# Designing a minibinder against the protocatechuate 4,5-dioxygenase alpha chain

A surface that mixes aromatic rings and aliphatic side chains with charged groups poses a chemical problem: a binder has to cover the nonpolar parts without leaving the charges cut off from both water and partners. The site considered here, on the protocatechuate 4,5-dioxygenase alpha chain from Pseudomonadota, was such a surface.

Target sequence: MRNWQQDIPTIQAYWIDRVLFDVHHKEGHLQRYNASPDAYLSAIPLSAEIKALIRDNAVGALYLAGANPYLLRAHCLGLHMPDAEFVASLRAVAGEARRG

Starting design, a 94-residue minibinder with three helices: MSFEEEVEERRRRFEELREDVDEYMRELGLSEEDRREVLRSVREFFEEMLEVAREILEEGESLEEARQFLRFVLSAVRFEARDRIEKALRRRRQ

Predicted structure:
């Protein structure tokens, strides 16, 4: 039976989370990302729209797109974003997220 | 439950997952060499994710934040296992 496959995340949610994880936890990835975000993201199977959200660190929009909020927070901490700004970004999309 | 107990629970679940993944690969007809490499790389990924969970806790993050990250770990492992299996299958299909 394929029980383990029923819990596989969507491609979009997974790859957003994977990029957030890799950029700030894998050796050399932050340097590669900062050198050219477009080149780094070129191999990632995400839409151009979602890649733009990552480049812009659009926290609220990424959350709406399926990003794991704990990986988002860790990513924002690594970028030295104040926690209050992170919370405000999520609050700004609360009305939009109410539908889901 | 302590953080280390949560980690140990995740290790038990990983071993169960590993067995399920290997059984699936055998059903698909993947060679022993391909199955071994998939399982090796998936375990390496799992261990890397556990180390990040420990770093989250050591950096003064709450136990709850580390637990939430641990919940991501096994879902990520499932995704990565499927991805590696699909790649191995493509190599066999010309």
């Amino acid at each position: 039976m394929r029980n383990w496959q029923q819990d596989i995340p969507t491609i979009q949610a997974y790859w957003i989370d994977r990029v957030l994880f890799d950029v700030h936890h894998k050796e050399g990835h932050l340097q590669r990302y900062n050198a050219s975000p477009d080149a780094y993201l070129s191999a990632i199977p995400l839409s151009a729209e979602i890649k733009a959200l990552i480049r812009d660190n659009a926290v609220g929009a990424l959350y709406l797109a399926g990003a794991n909020p704990y990986l988002l927070r860790a990513h924002c901490l690594g970028l030295h974003m104040p926690d209050a700004e992170f919370v405000a970004s999520l609050r700004a999309v609360a009305g939009e997220a109410r539908r889901g | 439950m302590s953080f280390e107990e949560e980690v140990e629970e995740r290790r038990r679940r990983f071993e169960e997952l590993r067995e399920d993944v290997d059984e699936y690969m055998r059903e698909l007809g993947l060679s022993e060499e391909d199955r071994r490499e998939v399982l090796r790389s998936v375990r390496e990924f799992f261990e890397e994710m556990l180390e990040v969970a420990r770093e989250i806790l050591e950096e003064g993050e709450s136990l709850e934040e580390a637990r939430q990250f641990l919940r991501f770990v096994l879902s990520a492992v499932r995704f990565e296992a499927r991805d590696r299996i699909e790649k191995a299958l493509r190599r066999r299909r010309q």

All structures and effects on binding described here came from computational prediction, not from experiments.

At the start, binder helix 1 lay against target Trp4, helix 2 met target Phe21, and helix 3 stretched from target Tyr70 past Tyr14 to Trp4. Each candidate carried substitutions in the binder and was compared with the reference, the best design up to that point.

## Candidate 1

Phe79Gly, in helix 3, had a large positive predicted effect. The phenylalanine had rested against target Ile8, Pro9, Ile11 and Tyr14, a patch that glycine only grazed. Elsewhere a few contacts were lost, but binder Phe45, Glu48 and Ile56 now met target Arg18, Phe21 and Tyr70, respectively. The bulky ring had probably propped the proteins apart, keeping helix 2 from settling. This candidate became the reference.

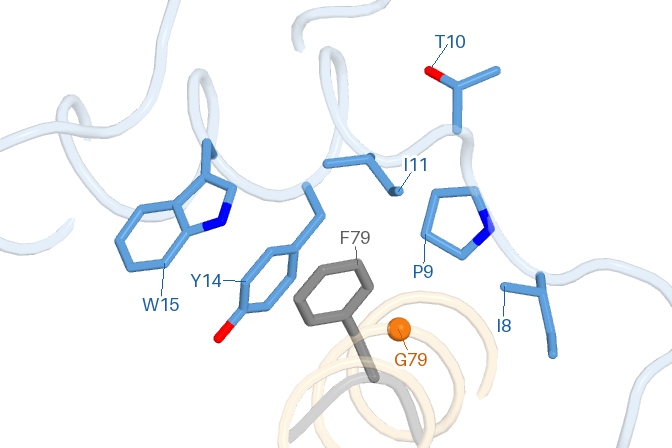
Phe79Gly near target Ile8, Pro9, Ile11 and Tyr14, with the old side chain in gray, the new residue in orange and target residues in blue. Dashes in these pictures mark polar contacts in a single prediction; some don't hold up in repeat predictions, and the text doesn't count them.

## Candidate 2

Glu16Gln, Glu55Arg and Phe72Asp together were predicted to be severely damaging. Binder Phe72 had covered target Asp17, Asn68 and Leu71, while Glu55 had only brushed target His25 and Glu16 had no stable partner. The candidate could not be placed reliably, so its contacts were unknown. A short carboxylate near target Asp17, with nothing replacing the lost ring, was one possible cause.

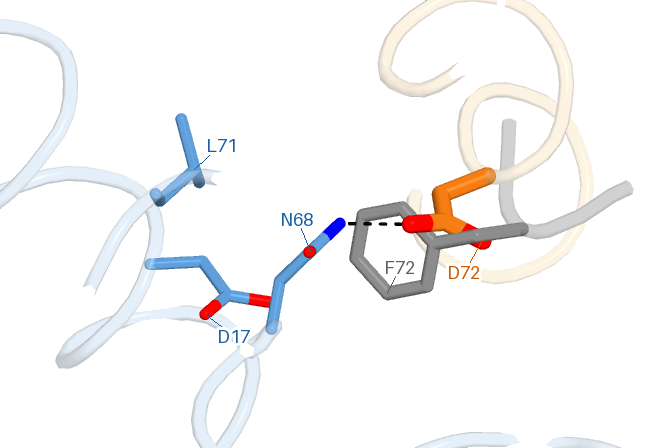
Phe72Asp with target Asp17, Asn68 and Leu71.

## Candidate 3

For Glu48Asp with Arg82Leu, the predicted effect was strongly negative, and no trustworthy binding arrangement emerged. In the reference, Glu48 touched target Phe21 and formed a salt bridge with target Lys26. Binder Arg82 lay along target Ile8 and Ile11 and hydrogen-bonded to the backbone of Pro9. Aspartate has less reach and a leucine side chain cannot donate that bond, so either change could have been responsible.

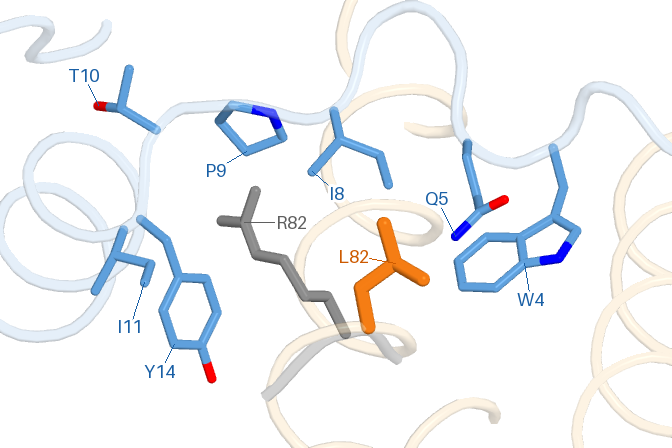
Arg82Leu, overlaid on the earlier design's pose, with target Ile8, Pro9 and Ile11.

## Candidate 4

Gln68Glu, Phe72Glu and Ala76Phe, all in helix 3, were predicted to be advantageous. The new Phe76 took over the patch of target Asp17, Asn68 and Leu71 from position 72, one helical turn away, leaving Glu72 at the fringe. Binder Glu68 kept the hydrogen bond to target Tyr70 and added packing against it, while Val52 lost target His25.

The ring may have fitted this patch better from its new position, although the three effects could not be separated. All three substitutions were carried forward.

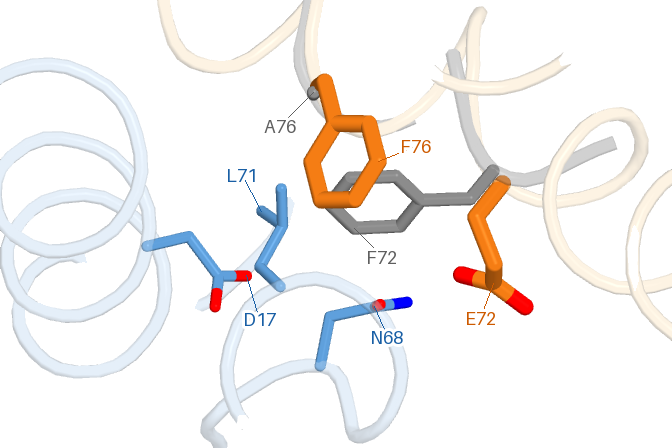
Ala76Phe and Phe72Glu with target Asp17, Asn68 and Leu71.

## Candidate 5

Leu17Tyr and Tyr24Gln, in helix 1, were predicted to be tolerated, without displacing the reference. Both positions still contacted target Trp4. Binder Gln24 gave up target Gln5 but hydrogen-bonded to Trp4, and binder Arg78 gained a bond to the backbone of target Gln6. These polar gains may have offset lost packing around target Trp4 and a lost salt bridge to target Arg2.

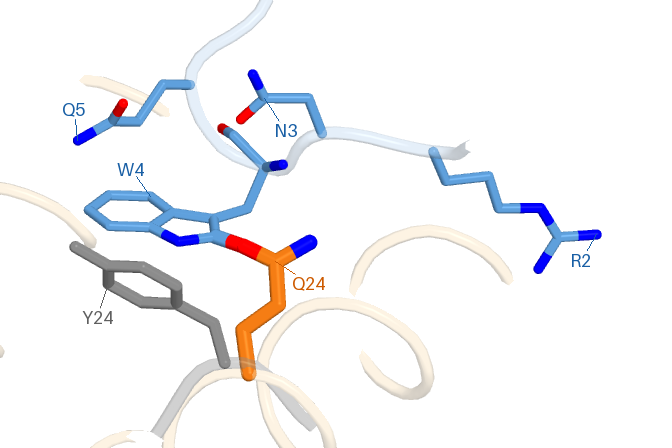
Tyr24Gln with target Arg2, Asn3, Trp4 and Gln5.

## Candidate 6

Tyr24Met with Glu65Met had a strongly negative predicted effect. The methionines still reached target Trp4 and Tyr70, respectively, but position 24 lost target Gln5, binder Leu17 left target Trp4, and binder Glu68 lost its hydrogen bond to target Tyr70. Binder Phe76 also traded target Asn68 for Tyr14 and Arg18. The pattern suggested an unfavorable shift across the interface.

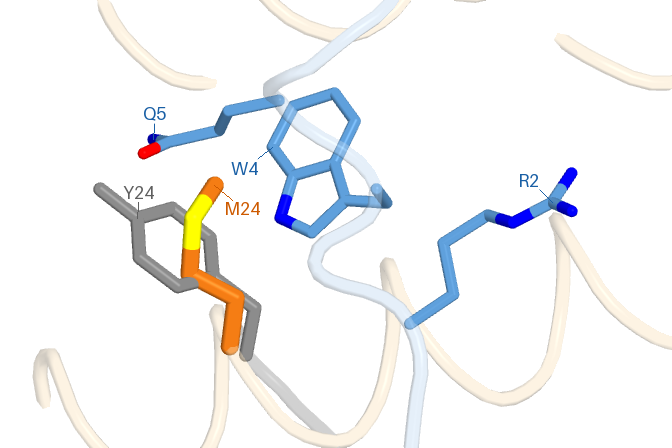
Tyr24Met with target Arg2, Trp4 and Gln5.

## Candidate 7

For Glu51Gly in helix 2 and Val77Ala in helix 3, the predicted effect was positive. Neither position touched the target consistently before or after, so the contacts did not explain the gain. Both substitutions entered the reference.

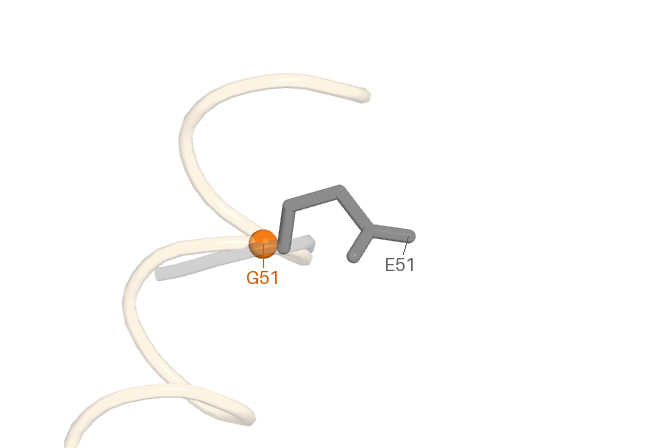
Glu51Gly, with no target residue near enough to be drawn.

## Candidate 8

Glu27Asp and Glu65Asp were predicted to be neutral and were not retained. Each shortened an acidic side chain by one carbon. Position 27 lost its salt bridge to target Arg2, whereas Asp65 stayed against target Tyr70 and added a hydrogen bond to it. With binder Arg78 also bonding to the backbone of target Gln6, gains and losses apparently balanced.

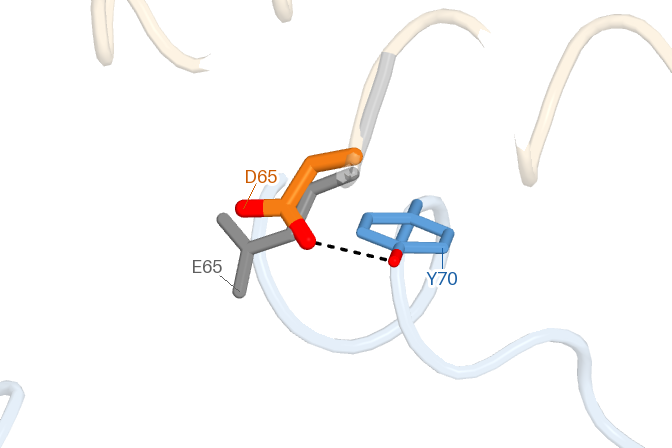
Glu65Asp with target Tyr70.

## Candidate 9

Tyr24His combined with Gly79Leu was predicted to be highly damaging, and the complex could not be modelled with confidence. Binder Tyr24 had lain against target Trp4 and Gln5, while Gly79 had skimmed target Ile8, Pro9 and Tyr14. Leucine plausibly restored the obstruction suspected for phenylalanine at position 79, although the histidine may also have contributed.

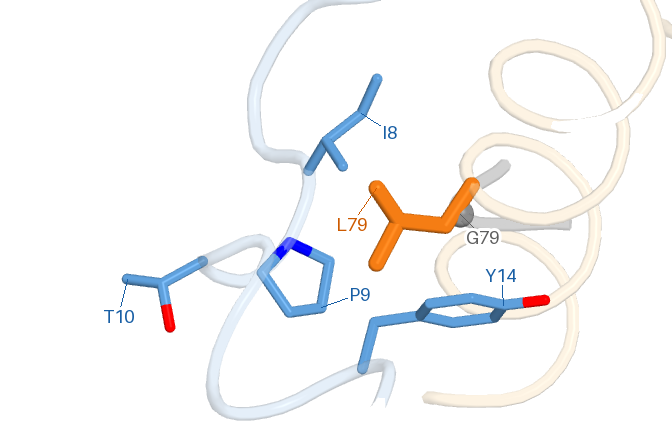
Gly79Leu with target Ile8, Pro9, Thr10 and Tyr14.

## Candidate 10

Asp83Tyr, in helix 3, was predicted to be tolerated. Aspartate had contacted target Tyr14, and the larger tyrosine extended to target Trp15 as well. The additional aromatic contact brought no clear predicted benefit, so the reference kept aspartate.

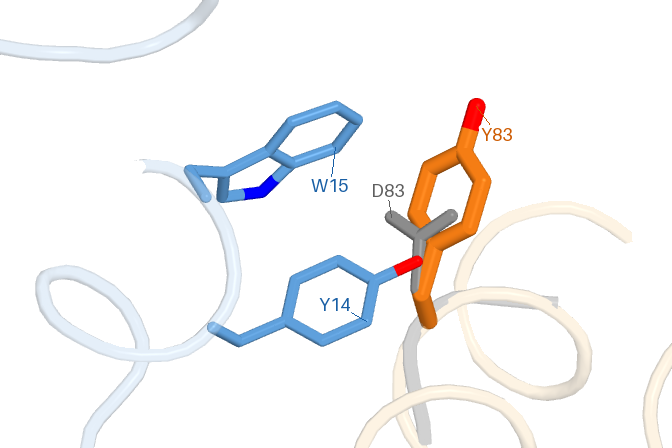
Asp83Tyr with target Tyr14 and Trp15.

## Candidate 11

Glu48Trp and Glu72His produced a large negative predicted effect. In this reference, Glu48 formed salt bridges with target Arg18 and Lys26 while resting on Phe21. Tryptophan touched target Phe21 and Lys26 but offered no countercharge. Binder His72 remained as peripheral as the glutamate had been, and binder Glu68 lost its hydrogen bond to target Tyr70. The missing charge pairing seemed the likeliest cause.

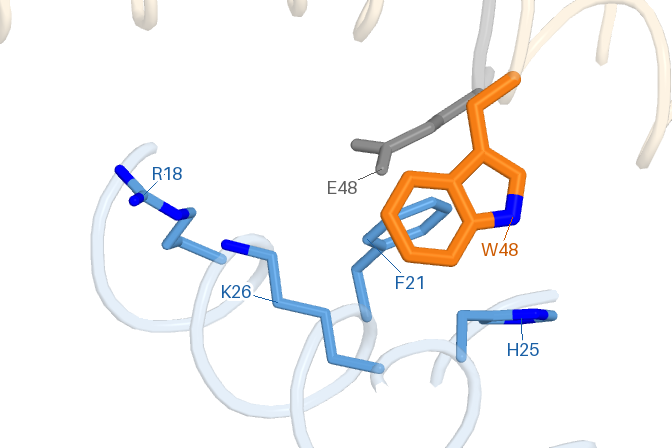
Glu48Trp with target Arg18, Phe21, His25 and Lys26.

## Candidate 12

Phe76Asn alone was predicted to be severely damaging. The phenylalanine had covered target Asp17, Asn68 and Leu71, whereas asparagine made only glancing contact with target Tyr14 and Asp17. This single substitution isolated the importance of position 76, where a small polar amide presumably could not replace a broad nonpolar face.

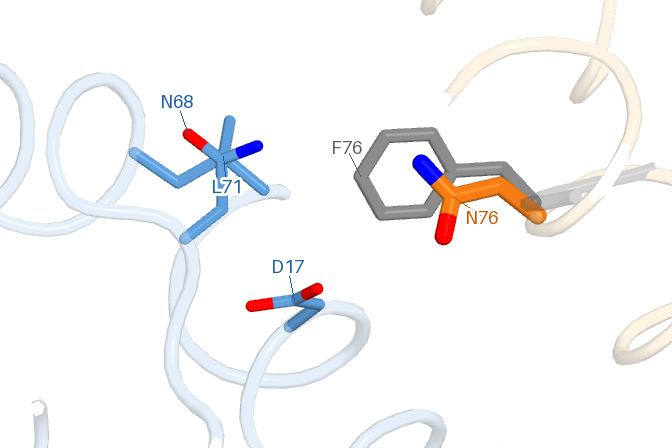
Phe76Asn with target Asp17, Asn68 and Leu71.

## Candidate 13

With Glu65Ile and Glu80Trp, the predicted effect was strongly negative, leaving the binder's placement uncertain. Binder Glu65 had leaned on target Tyr70, and Glu80 had made a hydrogen bond to target Tyr14 and a salt bridge to target Arg18. A bulky, neutral indole could not reproduce that double role, which made position 80 the stronger suspect without clearing the isoleucine.

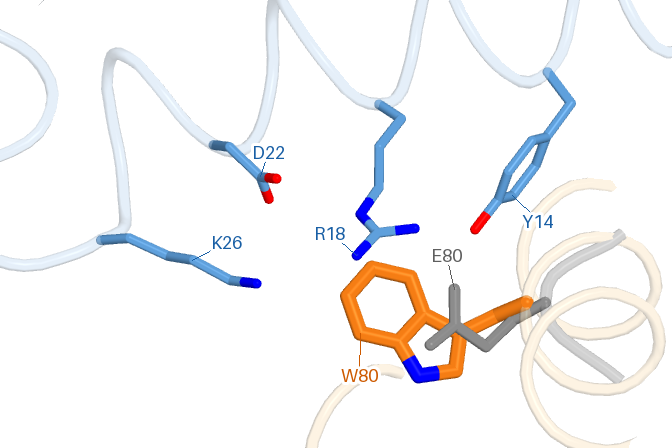
Glu80Trp with target Tyr14, Arg18, Asp22 and Lys26.

## Candidate 14

Phe45Asp, in helix 2, was predicted to be damaging. The ring had lain against target Arg18, while aspartate formed salt bridges with target Arg18 and Lys26 and touched Phe21. However, binder Val52 moved from target Phe21 and Leu71 to His25, and binder Phe76 shifted away from target Asn68. The new ion pairs apparently did not repay the disturbed packing, perhaps because binder Glu48 and Glu80 already paired with those charges.

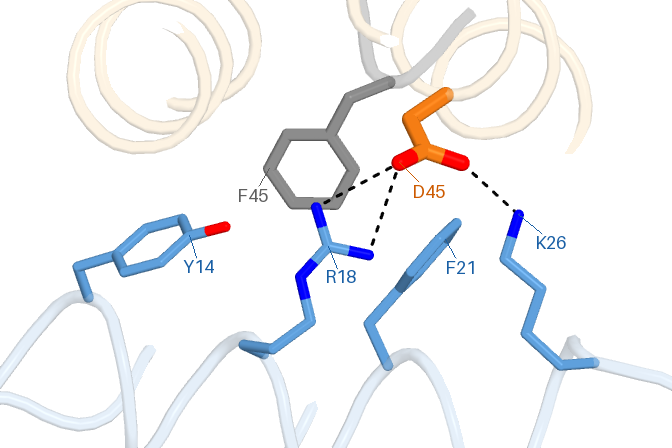
Phe45Asp with target Tyr14, Arg18, Phe21 and Lys26.

## Candidate 15

Glu23Val, Tyr24His and Glu48Trp had a large negative predicted effect. Binder Val23 touched target Arg2 without the former salt bridge, and His24 kept target Trp4 but lost Gln5. Binder Trp48 again replaced salt bridges to target Arg18 and Lys26 with packing on Phe21 and Lys26. The resemblance to candidate 11 supported a need for negative charge at position 48, though neither candidate isolated it.

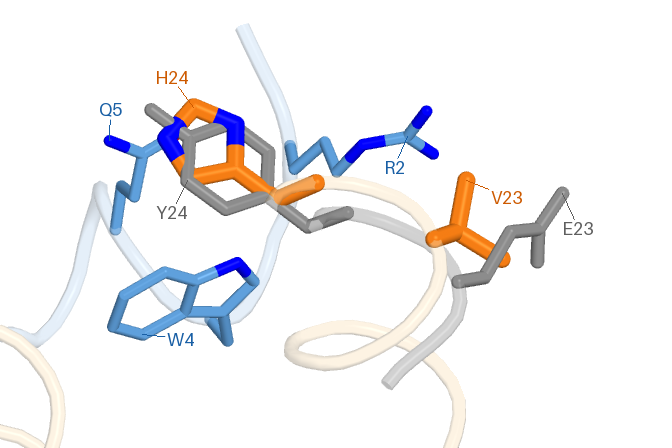
Tyr24His and Glu23Val with target Arg2, Trp4 and Gln5.

## Candidate 16

For Met49Leu with Ser75Val, the predicted effect was negative. Leucine preserved the contact with target Phe21, although nearby binder Val52 exchanged target Leu71 for His25. The Ser75 hydroxyl had hydrogen-bonded to the backbone of target Asp7, whereas valine pressed against target Ile8 and Pro9. Losing that bond, or adding branched bulk beside the target loop, may have been costly.

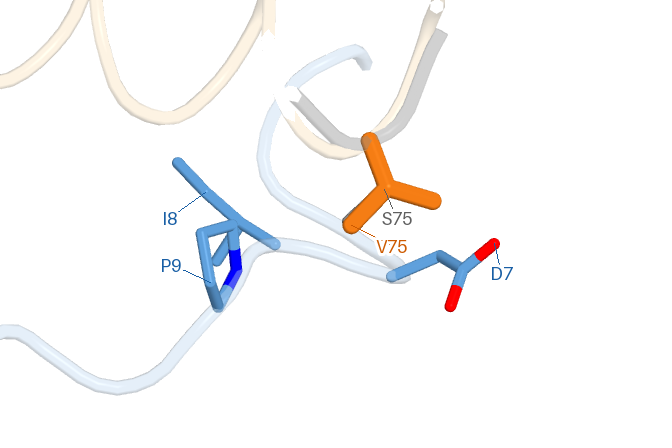
Ser75Val with target Asp7, Ile8 and Pro9.

## Candidate 17

Glu27Ile and Arg82Lys were predicted to be highly damaging, and no dependable complex resulted. Binder Glu27 had paired with target Arg2, but candidate 8 had lost that bridge without net harm. Suspicion therefore fell more on Arg82, which had lain along target Ile8 and Ile11 and bonded to the Pro9 backbone. Lysine keeps the charge but lacks the flat guanidinium group and its hydrogen-bonding geometry.

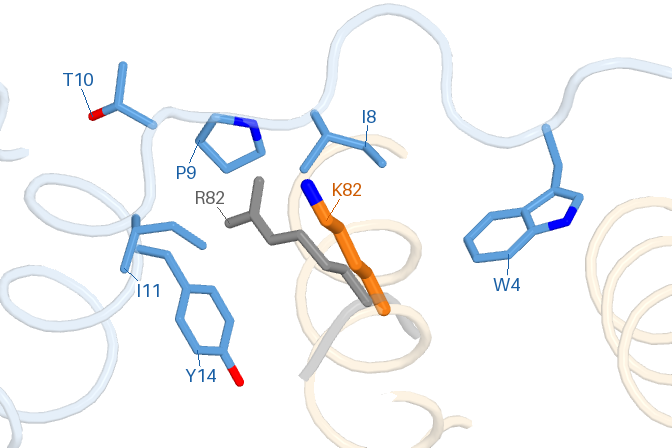
Arg82Lys with target Ile8, Pro9 and Ile11.

## Candidate 18

Val21Ile, Val52Ile and Glu65Arg were predicted to be tolerated, and the reference stood. Binder Ile21 stayed on target Trp4, and Ile52 added target His25 to its contacts with Phe21 and Leu71. Binder Arg65 still lay against target Tyr70 despite the charge reversal, suggesting that this contact did not depend on an acid.

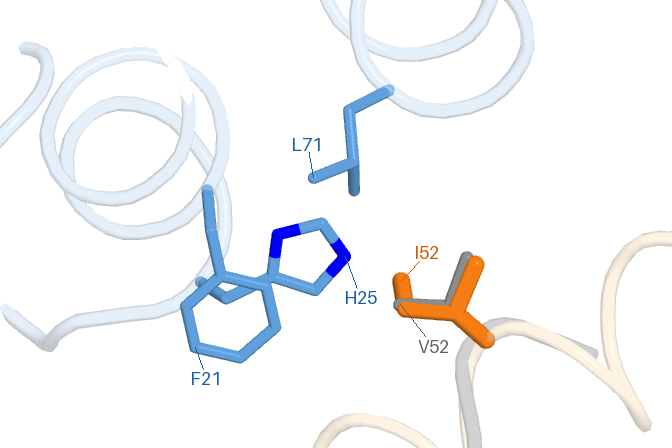
Val52Ile with target Phe21, His25 and Leu71.

## Candidate 19

Glu23Tyr, in helix 1, had an essentially neutral predicted effect and was not kept. A salt bridge with target Arg2 gave way to packing against target Met1. Either the two interactions were of similar value or neither mattered much.

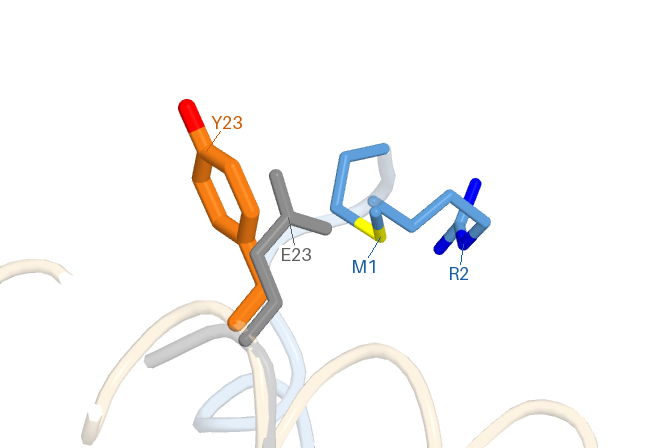
Glu23Tyr with target Met1 and Arg2.

## The final design and what the target wants

Candidate 7 was the best design overall, carrying Glu51Gly, Gln68Glu, Phe72Glu, Ala76Phe, Val77Ala and Phe79Gly. It was predicted to be far better than the start, and its interface was modelled with confidence.

Final sequence: MSFEEEVEERRRRFEELREDVDEYMRELGLSEEDRREVLRSVREFFEEMLGVAREILEEGESLEEAREFLREVLSFARGEARDRIEKALRRRRQ

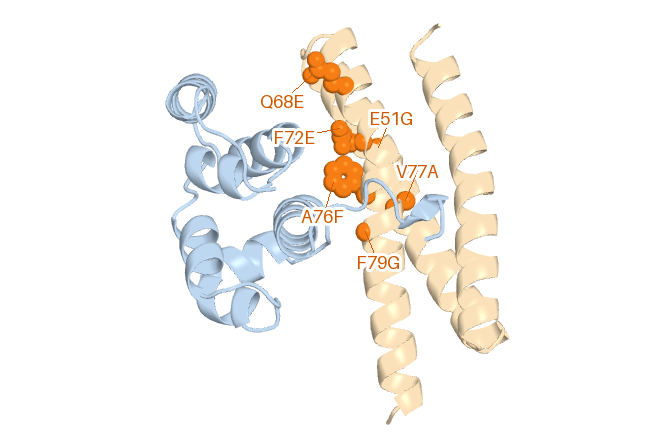
The whole final complex, with the target in pale blue, the binder in pale orange and side chains that differ from the start as orange spheres.

The clearest predicted preferences, each isolated by a single substitution, were glycine at binder position 79 beside target Ile8 and Pro9, phenylalanine at 76 over target Asp17, Asn68 and Leu71, and phenylalanine over aspartate at 45. Less directly, the predictions favored glutamates at 48 and 80 facing the basic patch of target Arg18 and Lys26, with Ser75 and Arg82 bonding to the target backbone. Largely nonpolar side chains completed the modelled interface, at binder positions 17, 21, 24, 81 and 85 around target Trp4, 49 and 52 on target Phe21, and 56 and 69 on target Tyr70.

Binder positions 23 and 83 accepted tyrosine, and 65 accepted either charge. The predictions argued against bulk at 79, a small polar residue at 76, and trading the polar contacts at 48, 75, 80 and 82 for hydrophobic side chains.